# Designing a minibinder against TeaD

How can a small protein satisfy backbone hydrogen-bonding groups, oily side chains and charged lysines all at once? That is the problem posed by this site on TeaD, a TRAP-T-associated universal stress protein from Pelotomaculum propionicicum. The structures and binding outcomes here are computed, not measured, and may be mistaken.

Target sequence: MFENILVAYDGSIHSVKALSIAIDLCRKYGSALNVVMAVNLPQLPESGGALQDSASHRGDLDRAAAMAEQAGVRVVTHLLRGTVASTLERFALENKFDLVIVGARGRGAVKRFLMGSVSTHLVANLDCPVMVVKEKNA

Starting binder, 67 residues: MEKKKFQRYPLRFELGGEEFEVFVVATYYEDEDSPIKGPFLYFENEDNEIVIFSNKDFILKILLLIQ

Modelled complex:
């Protein structure tokens, strides 16, 4: 148990906290950490826009990986494209993680709801334990 | 109305540099009319809450591991 952990990361306050929790779990138990970002990019006709978006997201993932490495945790990052909730679900089901960690809400979420659509989707559809992390500032 | 139900056997666990009280809960309430039936493993401190949605067997394994 706690051998392969997946954390979903989008840079939101809840996902940054989820990442911190995931890193500490992996440090305590010697787990492998996987950090996944799923981005729903529209099809772009010119390359400049698509390249800029990819570079920005990879920068976010590189910073997340640096946090894990500074804690002595082995980490692999995954930048996936597609509808966020379904892409994360498919990835998690295909790779058989022991635990999936997600922030309660993502970027731009309405503060009045406890969980956003992505966390709700994963809780409802994954076949492994799902940890939902929320910072208590409403 | 209280949004959460907790069993009264808390233990403490440090995670992410913070100490949490840990509970097994029978039902999680997001709002008054939206219960999610458990059991769940629930971690709480002043600033954060964490819920693990899983089956009973996994929750028991986690409890053994963090004690």
């Amino acid at each position: 148990m706690f051998e392969n952990i997946l954390v979903a990361y989008d840079g939101s306050i809840h996902s940054v906290k989820a990442l911190s929790i995931a890193i500490d779990l992996c440090r305590k138990y010697g787990s492998a950490l996987n950090v996944v970002m799923a981005v729903n990019l529209p099809q772009l006709p010119e390359s400049g826009g698509a390249l800029q978006d990819s570079a920005s997201h990879r920068g976010d993932l590189d910073r997340a990986a640096a946090m894990a490495e500074q804690a002595g945790v082995r980490v692999v990052t995954h930048l996936l494209r597609g509808t966020v909730a379904s892409t994360l679900e498919r990835f998690a089901l295909e790779n058989k993680f022991d635990l999936v960690i997600v922030g309660a809400r993502g970027r731009g979420a309405v503060k009045r709801f406890l969980m956003g659509s992505v966390s709700t989707h994963l809780v409802a559809n994954l076949d492994c334990p799902v940890m939902v992390v929320k910072e208590k500032n409403a | 109305m209280e949004k959460k139900k907790f069993q009264r056997y808390p233990l403490r666990f440090e995670l992410g540099g913070e100490e949490f009280e840990v509970f097994v809960v029978a039902t999680y309430y997001e709002d008054e009319d939206s219960p999610i039936k458990g059991p769940f493993l629930y971690f709480e401190n002043e600033d954060n809450e964490i819920v693990i949605f899983s089956n009973k067997d996994f929750i028991l394994k986690i409890l053994l591991l963090i004690q």

The binder's fourth strand pairs with the target strand running from V130 to E135. Its first strand lies against the target helix carrying I21, L25 and K28, while its own helix meets target M1, F2 and P129. Each variant mutates the incumbent, the best binder so far.

## The binder helix and its neighbouring strands

What does Y28E+E44K+K61E+I62S do?

Result: By the model, binding is far less likely, and no reliable complex emerges. In the incumbent, binder E44 forms a salt bridge with target K136, while K61 and I62 cover target M1 and F2. Charge reversal and lost hydrophobic surface may both contribute.

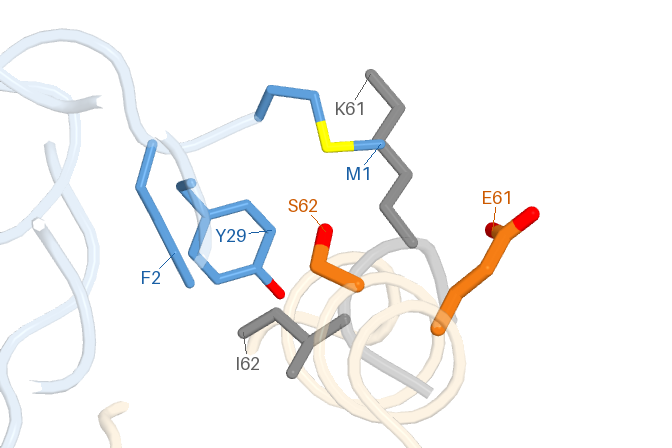
I62S and K61E near target M1, F2 and Y29, with old side chains gray, new ones orange and target residues blue. These views use one predicted model apiece and draw its polar contacts as dashes; some don't hold up in repeat predictions, and the text doesn't count them.

How does E44Y+E46N+F58L+L65M fare?

Result: The model finds it far less likely to bind and cannot place it with confidence. Tyrosine removes the charge facing target K136, and the helix mutations reshape side chains resting on target M1, F2, Y29 and P129. Their effects cannot be separated.

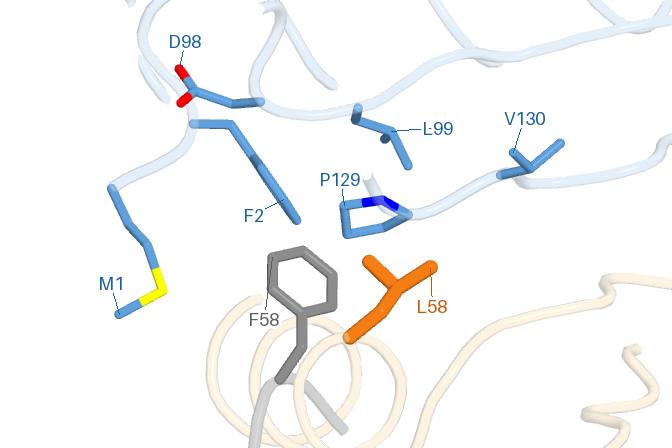
F58L near target M1, F2 and P129.

What follows from L15M+D47K+I50W+I52K?

Result: Predicted binding becomes far less likely, with no dependable pose. Binder L15 and I50 originally share target I21, and I52 touches target M131. A bulky tryptophan and a charged lysine may fit this oily patch poorly.

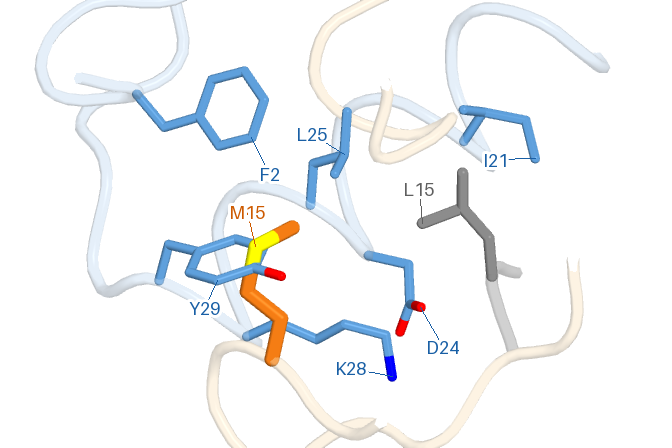
L15M, overlaid on the incumbent's pose, near target I21, D24 and L25.

What about G16M+E44A+F58Y+L65P?

Result: This variant is far less likely to bind, by the model, and its placement is uncertain. Alanine cannot form the salt bridge to target K136, and proline may distort the helix where binder L65 meets target F2 and Y29.

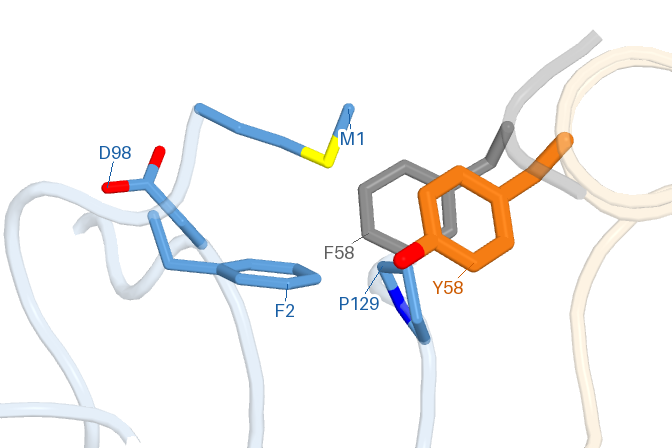
F58Y near target M1, F2 and P129.

## The paired strand and its flanks

How does the model judge F53N+F58Q?

Result: It rates binding far less likely and settles on no pose. Binder F53 ordinarily nestles against target M115, V123 and V132, and F58 against target M1 and P129. Making both polar at once may remove too much packing from this incumbent.

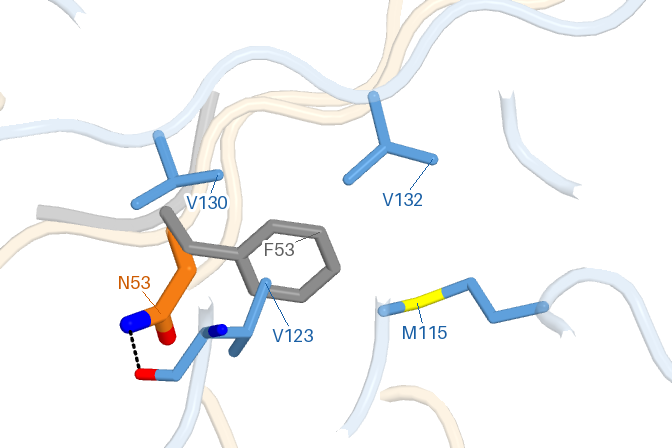
F53N near target M115, V123 and V132.

What happens with E14I+E49L?

Result: The variant is less likely to bind, by the model. Both positions keep their backbone hydrogen bonds, but the salt bridge to target K28 and the packing against target K134 disappear. Binder F13 also loses target K28. Glutamates plausibly suit these lysines better than hydrocarbons do.

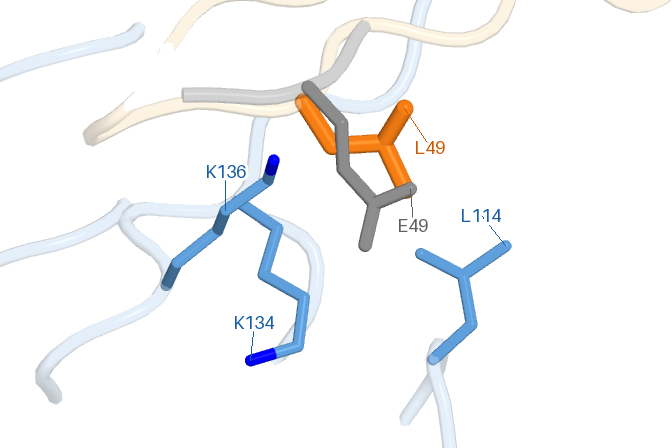
E49L near target L114, K134 and K136.

Where does I50T+F53M lead?

Result: Binding is modelled as far less likely, without a trustworthy complex. In the incumbent, binder I50 contacts target I21, M131 and V133. Threonine offers them less nonpolar surface, and flexible methionine may be a poor substitute for the ring beside target V123.

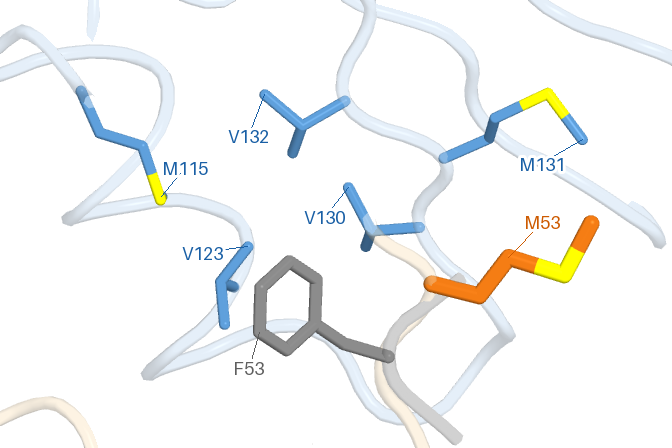
F53M near target M115, V123 and V132.

And E30M+F53L?

Result: The model makes binding far less likely and leaves the pose unresolved. Both original residues touch target M115. Since both replacements are hydrophobic, oiliness alone seems insufficient here.

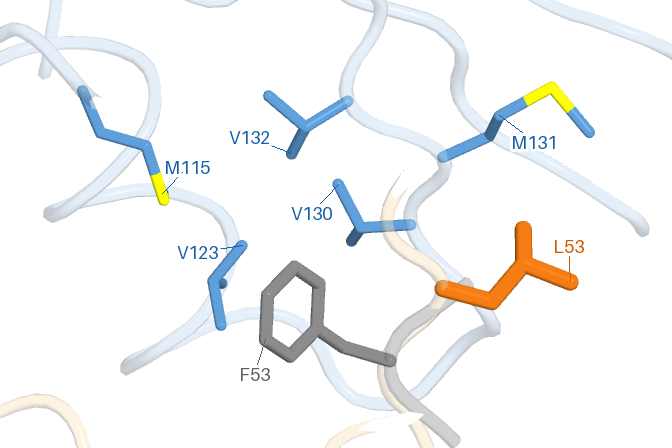
F53L near target M115, V123 and V132.

## Around the target's helix and amino terminus

What is the effect of F13L+E18R+E46D+I66M?

Result: The predicted chance of binding falls sharply, and no clear pose remains. Leucine shrinks the binder side chain lying on target K28 and Y29. Arginine replaces the salt-bridge partner of target K17 with a like charge, which may repel it.

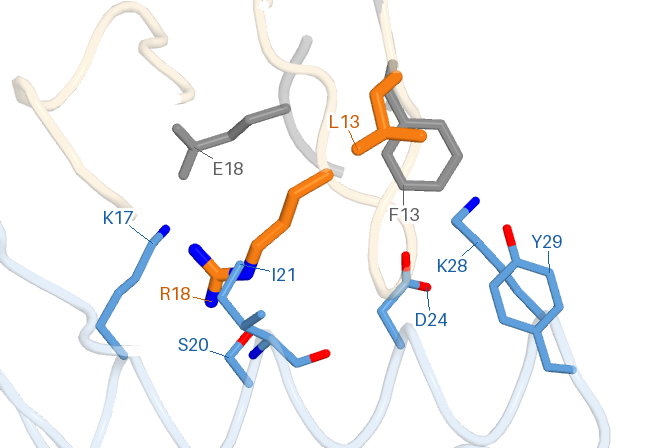
E18R and F13L, overlaid on the incumbent's pose, near target K17, K28 and Y29.

How does M1I+I52V+F58Q+L65K compare?

Result: It is more likely to bind, by the model, and all four mutations enter the incumbent. Binder K65 keeps contact with target F2 and Y29 and adds a backbone hydrogen bond with Y29. Lysine's hydrocarbon stem and polar tip may suit this edge of the site.

Binder I1 now reaches target L114, V52 still touches target M131, and I62 gains target P129. Binder Q58 keeps target P129 but releases target M1. No single mutation can claim the gain.

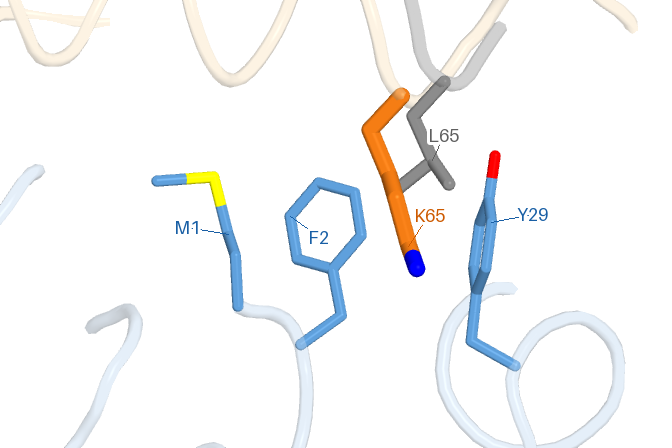
L65K near target M1, F2 and Y29.

## The fourth strand and nearby turns

What does I1T+N45L+E49Q+F53Q do to this incumbent?

Result: Binding becomes far less likely in the model, which finds no convincing arrangement. Polar side chains replace binder I1, against target L114, and F53, against target M115, V123 and V132. Lost packing is one possible cause, though the other mutations affect residues hydrogen-bonded to target K134 and K136.

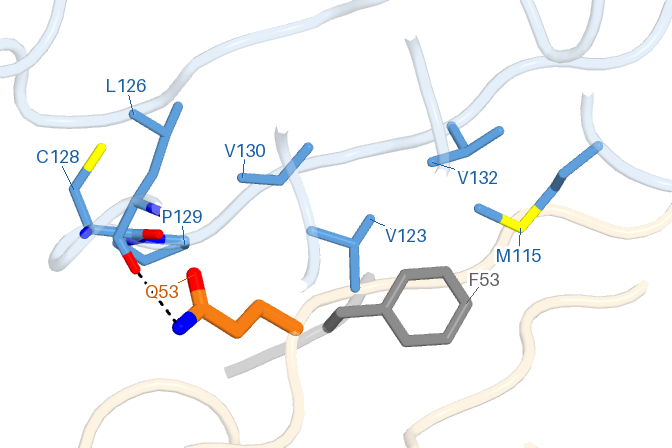
F53Q near target M115, V123 and V132.

How about E18K+F53V?

Result: By the model, it is far less likely to bind, with no secure placement. Lysine cannot maintain the salt bridge to target K17, and valine has less reach than phenylalanine toward target M115 and V132. Either could matter.

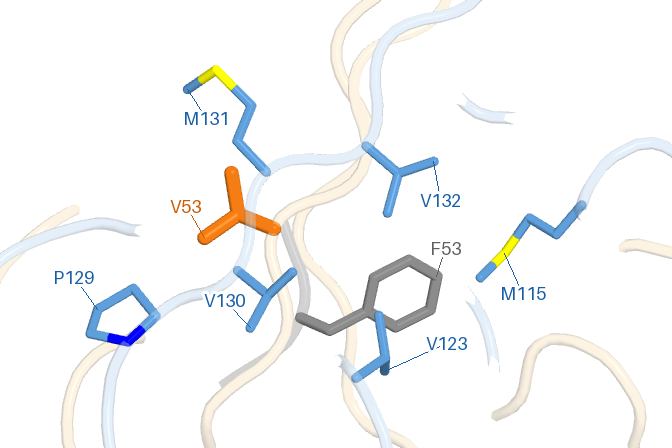
F53V near target M115, V123 and V132.

What comes of G16A+N48T?

Result: The model favors it as more likely to bind, so both mutations are carried forward. Binder A16 retains the backbone hydrogen bond to target D24 and adds packing against target S20 and I21. Where binder N48 only grazes the target, T48 rests against target K17 and hydrogen-bonds to target E135. Binder L15 also gains target K28. Together, these small side chains appear to tighten the fit.

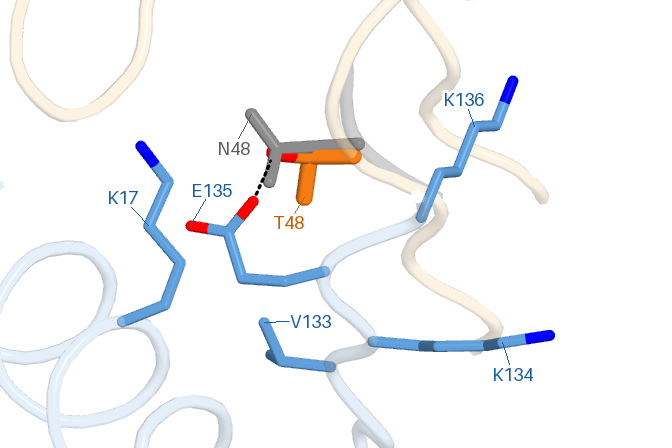
N48T near target K17, K134 and E135.

How does E14D+F53N+K65E+I66L perform?

Result: It is far less likely to bind, by the model. Binder N53 keeps its backbone bond to target V130 and touches V123, but loses target M115 and V132. Binder E65 trades packing on target Y29 for target M1, while binder F13, L15 and I62 lose target Y29, K28 and M1, respectively. The cost may be spread across the interface.

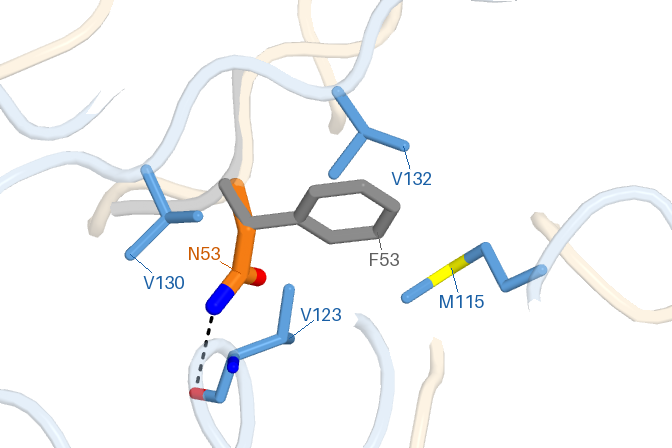
F53N near target M115, V123, V130 and V132.

## The rim and the core

What changes with N45S+L60E?

Result: Predicted binding is about as likely as before, and the incumbent stays. Binder S45 preserves the backbone hydrogen bond to target K136, and position 60 makes no lasting contact either way. Binder L15 gains target D24, while T48 loses its bond to target E135.

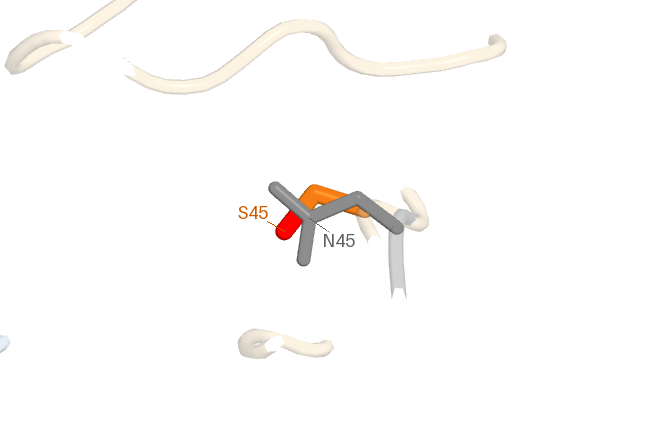
N45S, with no target residue near enough to draw.

What does the model make of E14D+K37P?

Result: It sees little change in the likelihood of binding, and neither mutation is kept. Binder D14 retains the backbone hydrogen bond to target K28, although L15 loses its contact there. Position 37 has no steady target contact before or after.

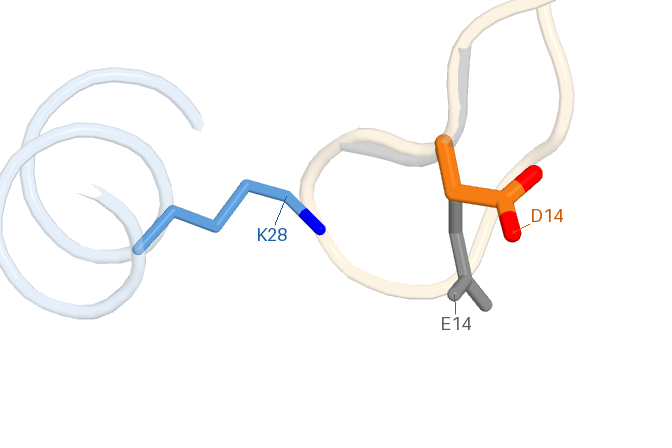
E14D beside target K28.

Where does K37P+E44L+D47N+F53N land?

Result: It is about equally likely to bind, by the model, so the incumbent remains. Binder L44 gives up the salt bridge to target K136, and N53 loses target M115 and V132. Backbone bonds at binder positions 47 and 53 survive, and I66 gains target F2. The contacts do not fully explain this tolerance, but neither E44 nor F53 is indispensable in this background.

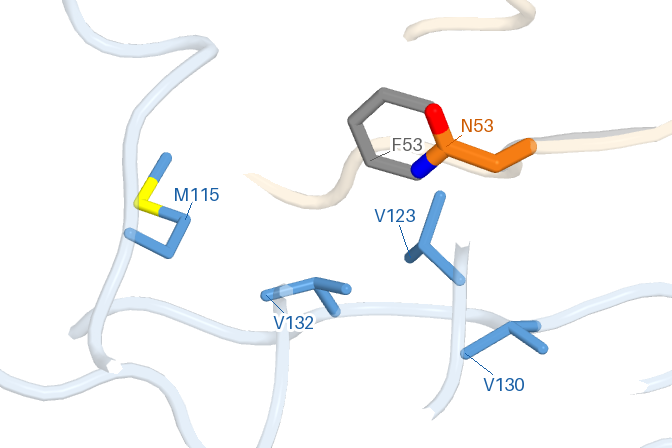
F53N near target M115, V123, V130 and V132.

What happens with A16N+I50Y+F53Y+K65F?

Result: The model considers binding less likely. The aromatic replacements keep their predecessors' packing partners, and new contacts appear, including binder F13 with target L25. However, hydrogen bonds from binder positions 16, 48 and 65 to target D24, E135 and Y29 vanish. Extra packing apparently fails to compensate.

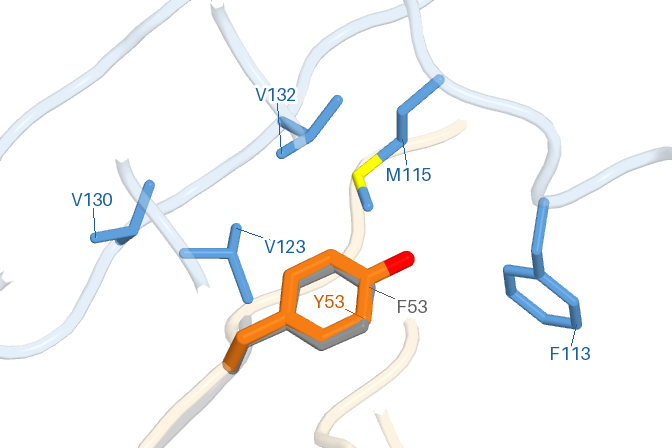
F53Y near target M115, V123 and V132.

How does E18D+E44T+E49G+S54Y fare?

Result: Binding is far less likely, by the model, and the pose is undetermined. The mutations shorten the acid facing target K17, remove the one facing target K136 and add bulk beside target P129. Glycine may also loosen the strand that pairs with target K134.

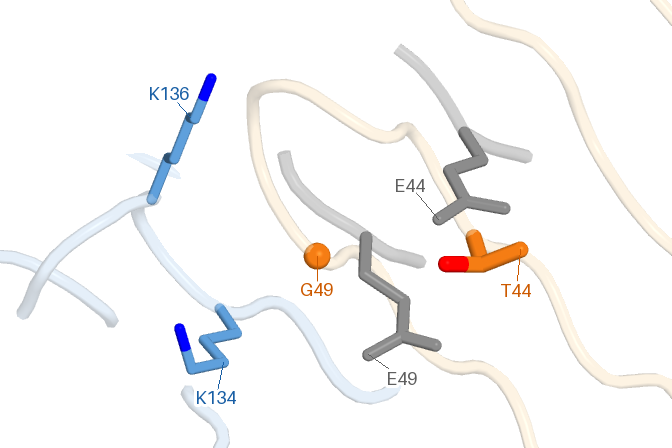
E49G and E44T near target K134 and K136.

## The whole interface

The best design carries M1I+G16A+N48T+I52V+F58Q+L65K. By the model, it is far more likely to bind than the start, and its interface is predicted with confidence.

Final binder: IEKKKFQRYPLRFELAGEEFEVFVVATYYEDEDSPIKGPFLYFENEDTEIVVFSNKDQILKILLKIQ

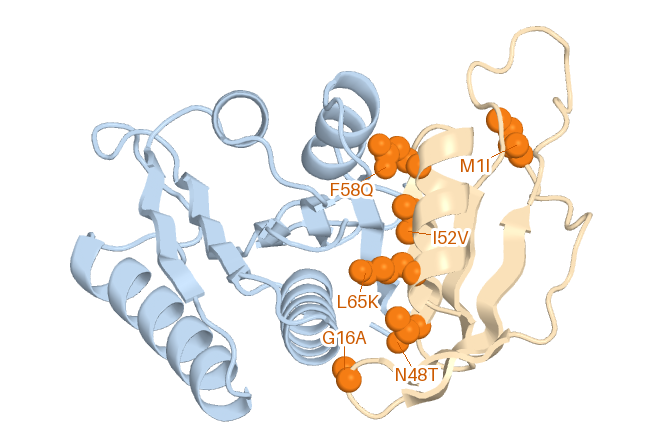
The final complex, with the target pale blue, the binder pale orange and side chains that differ from the start as orange spheres.

The predictions favor a binder strand whose positions 49, 51 and 53 pair with the backbone of target K134, V132 and V130. Along it, branched hydrophobic residues at 50 and 52 cover target I21, M131 and V133. Phenylalanine at 53 reaches target M115, V123 and V132. No variant replacing it comes out ahead, although asparagine is tolerated in one combination.

Against the target helix, the favored binder keeps hydrophobic F13 and L15 and combines a small alanine at 16 with a hydrogen-bonding threonine at 48. Its own helix offers nonpolar I62 to target M1, F2 and P129, and long, polar-tipped K65 to target F2 and Y29. Binder E18 and E44 complement target K17 and K136, though the latter pairing can be spared.

The predictions disfavor variants that reverse those charges, put threonine or large aromatics at 50, introduce proline into the helix or glycine into the paired strand, or trade hydrogen bonds for bulk. Because every variant combines mutations, each of these preferences is an inference.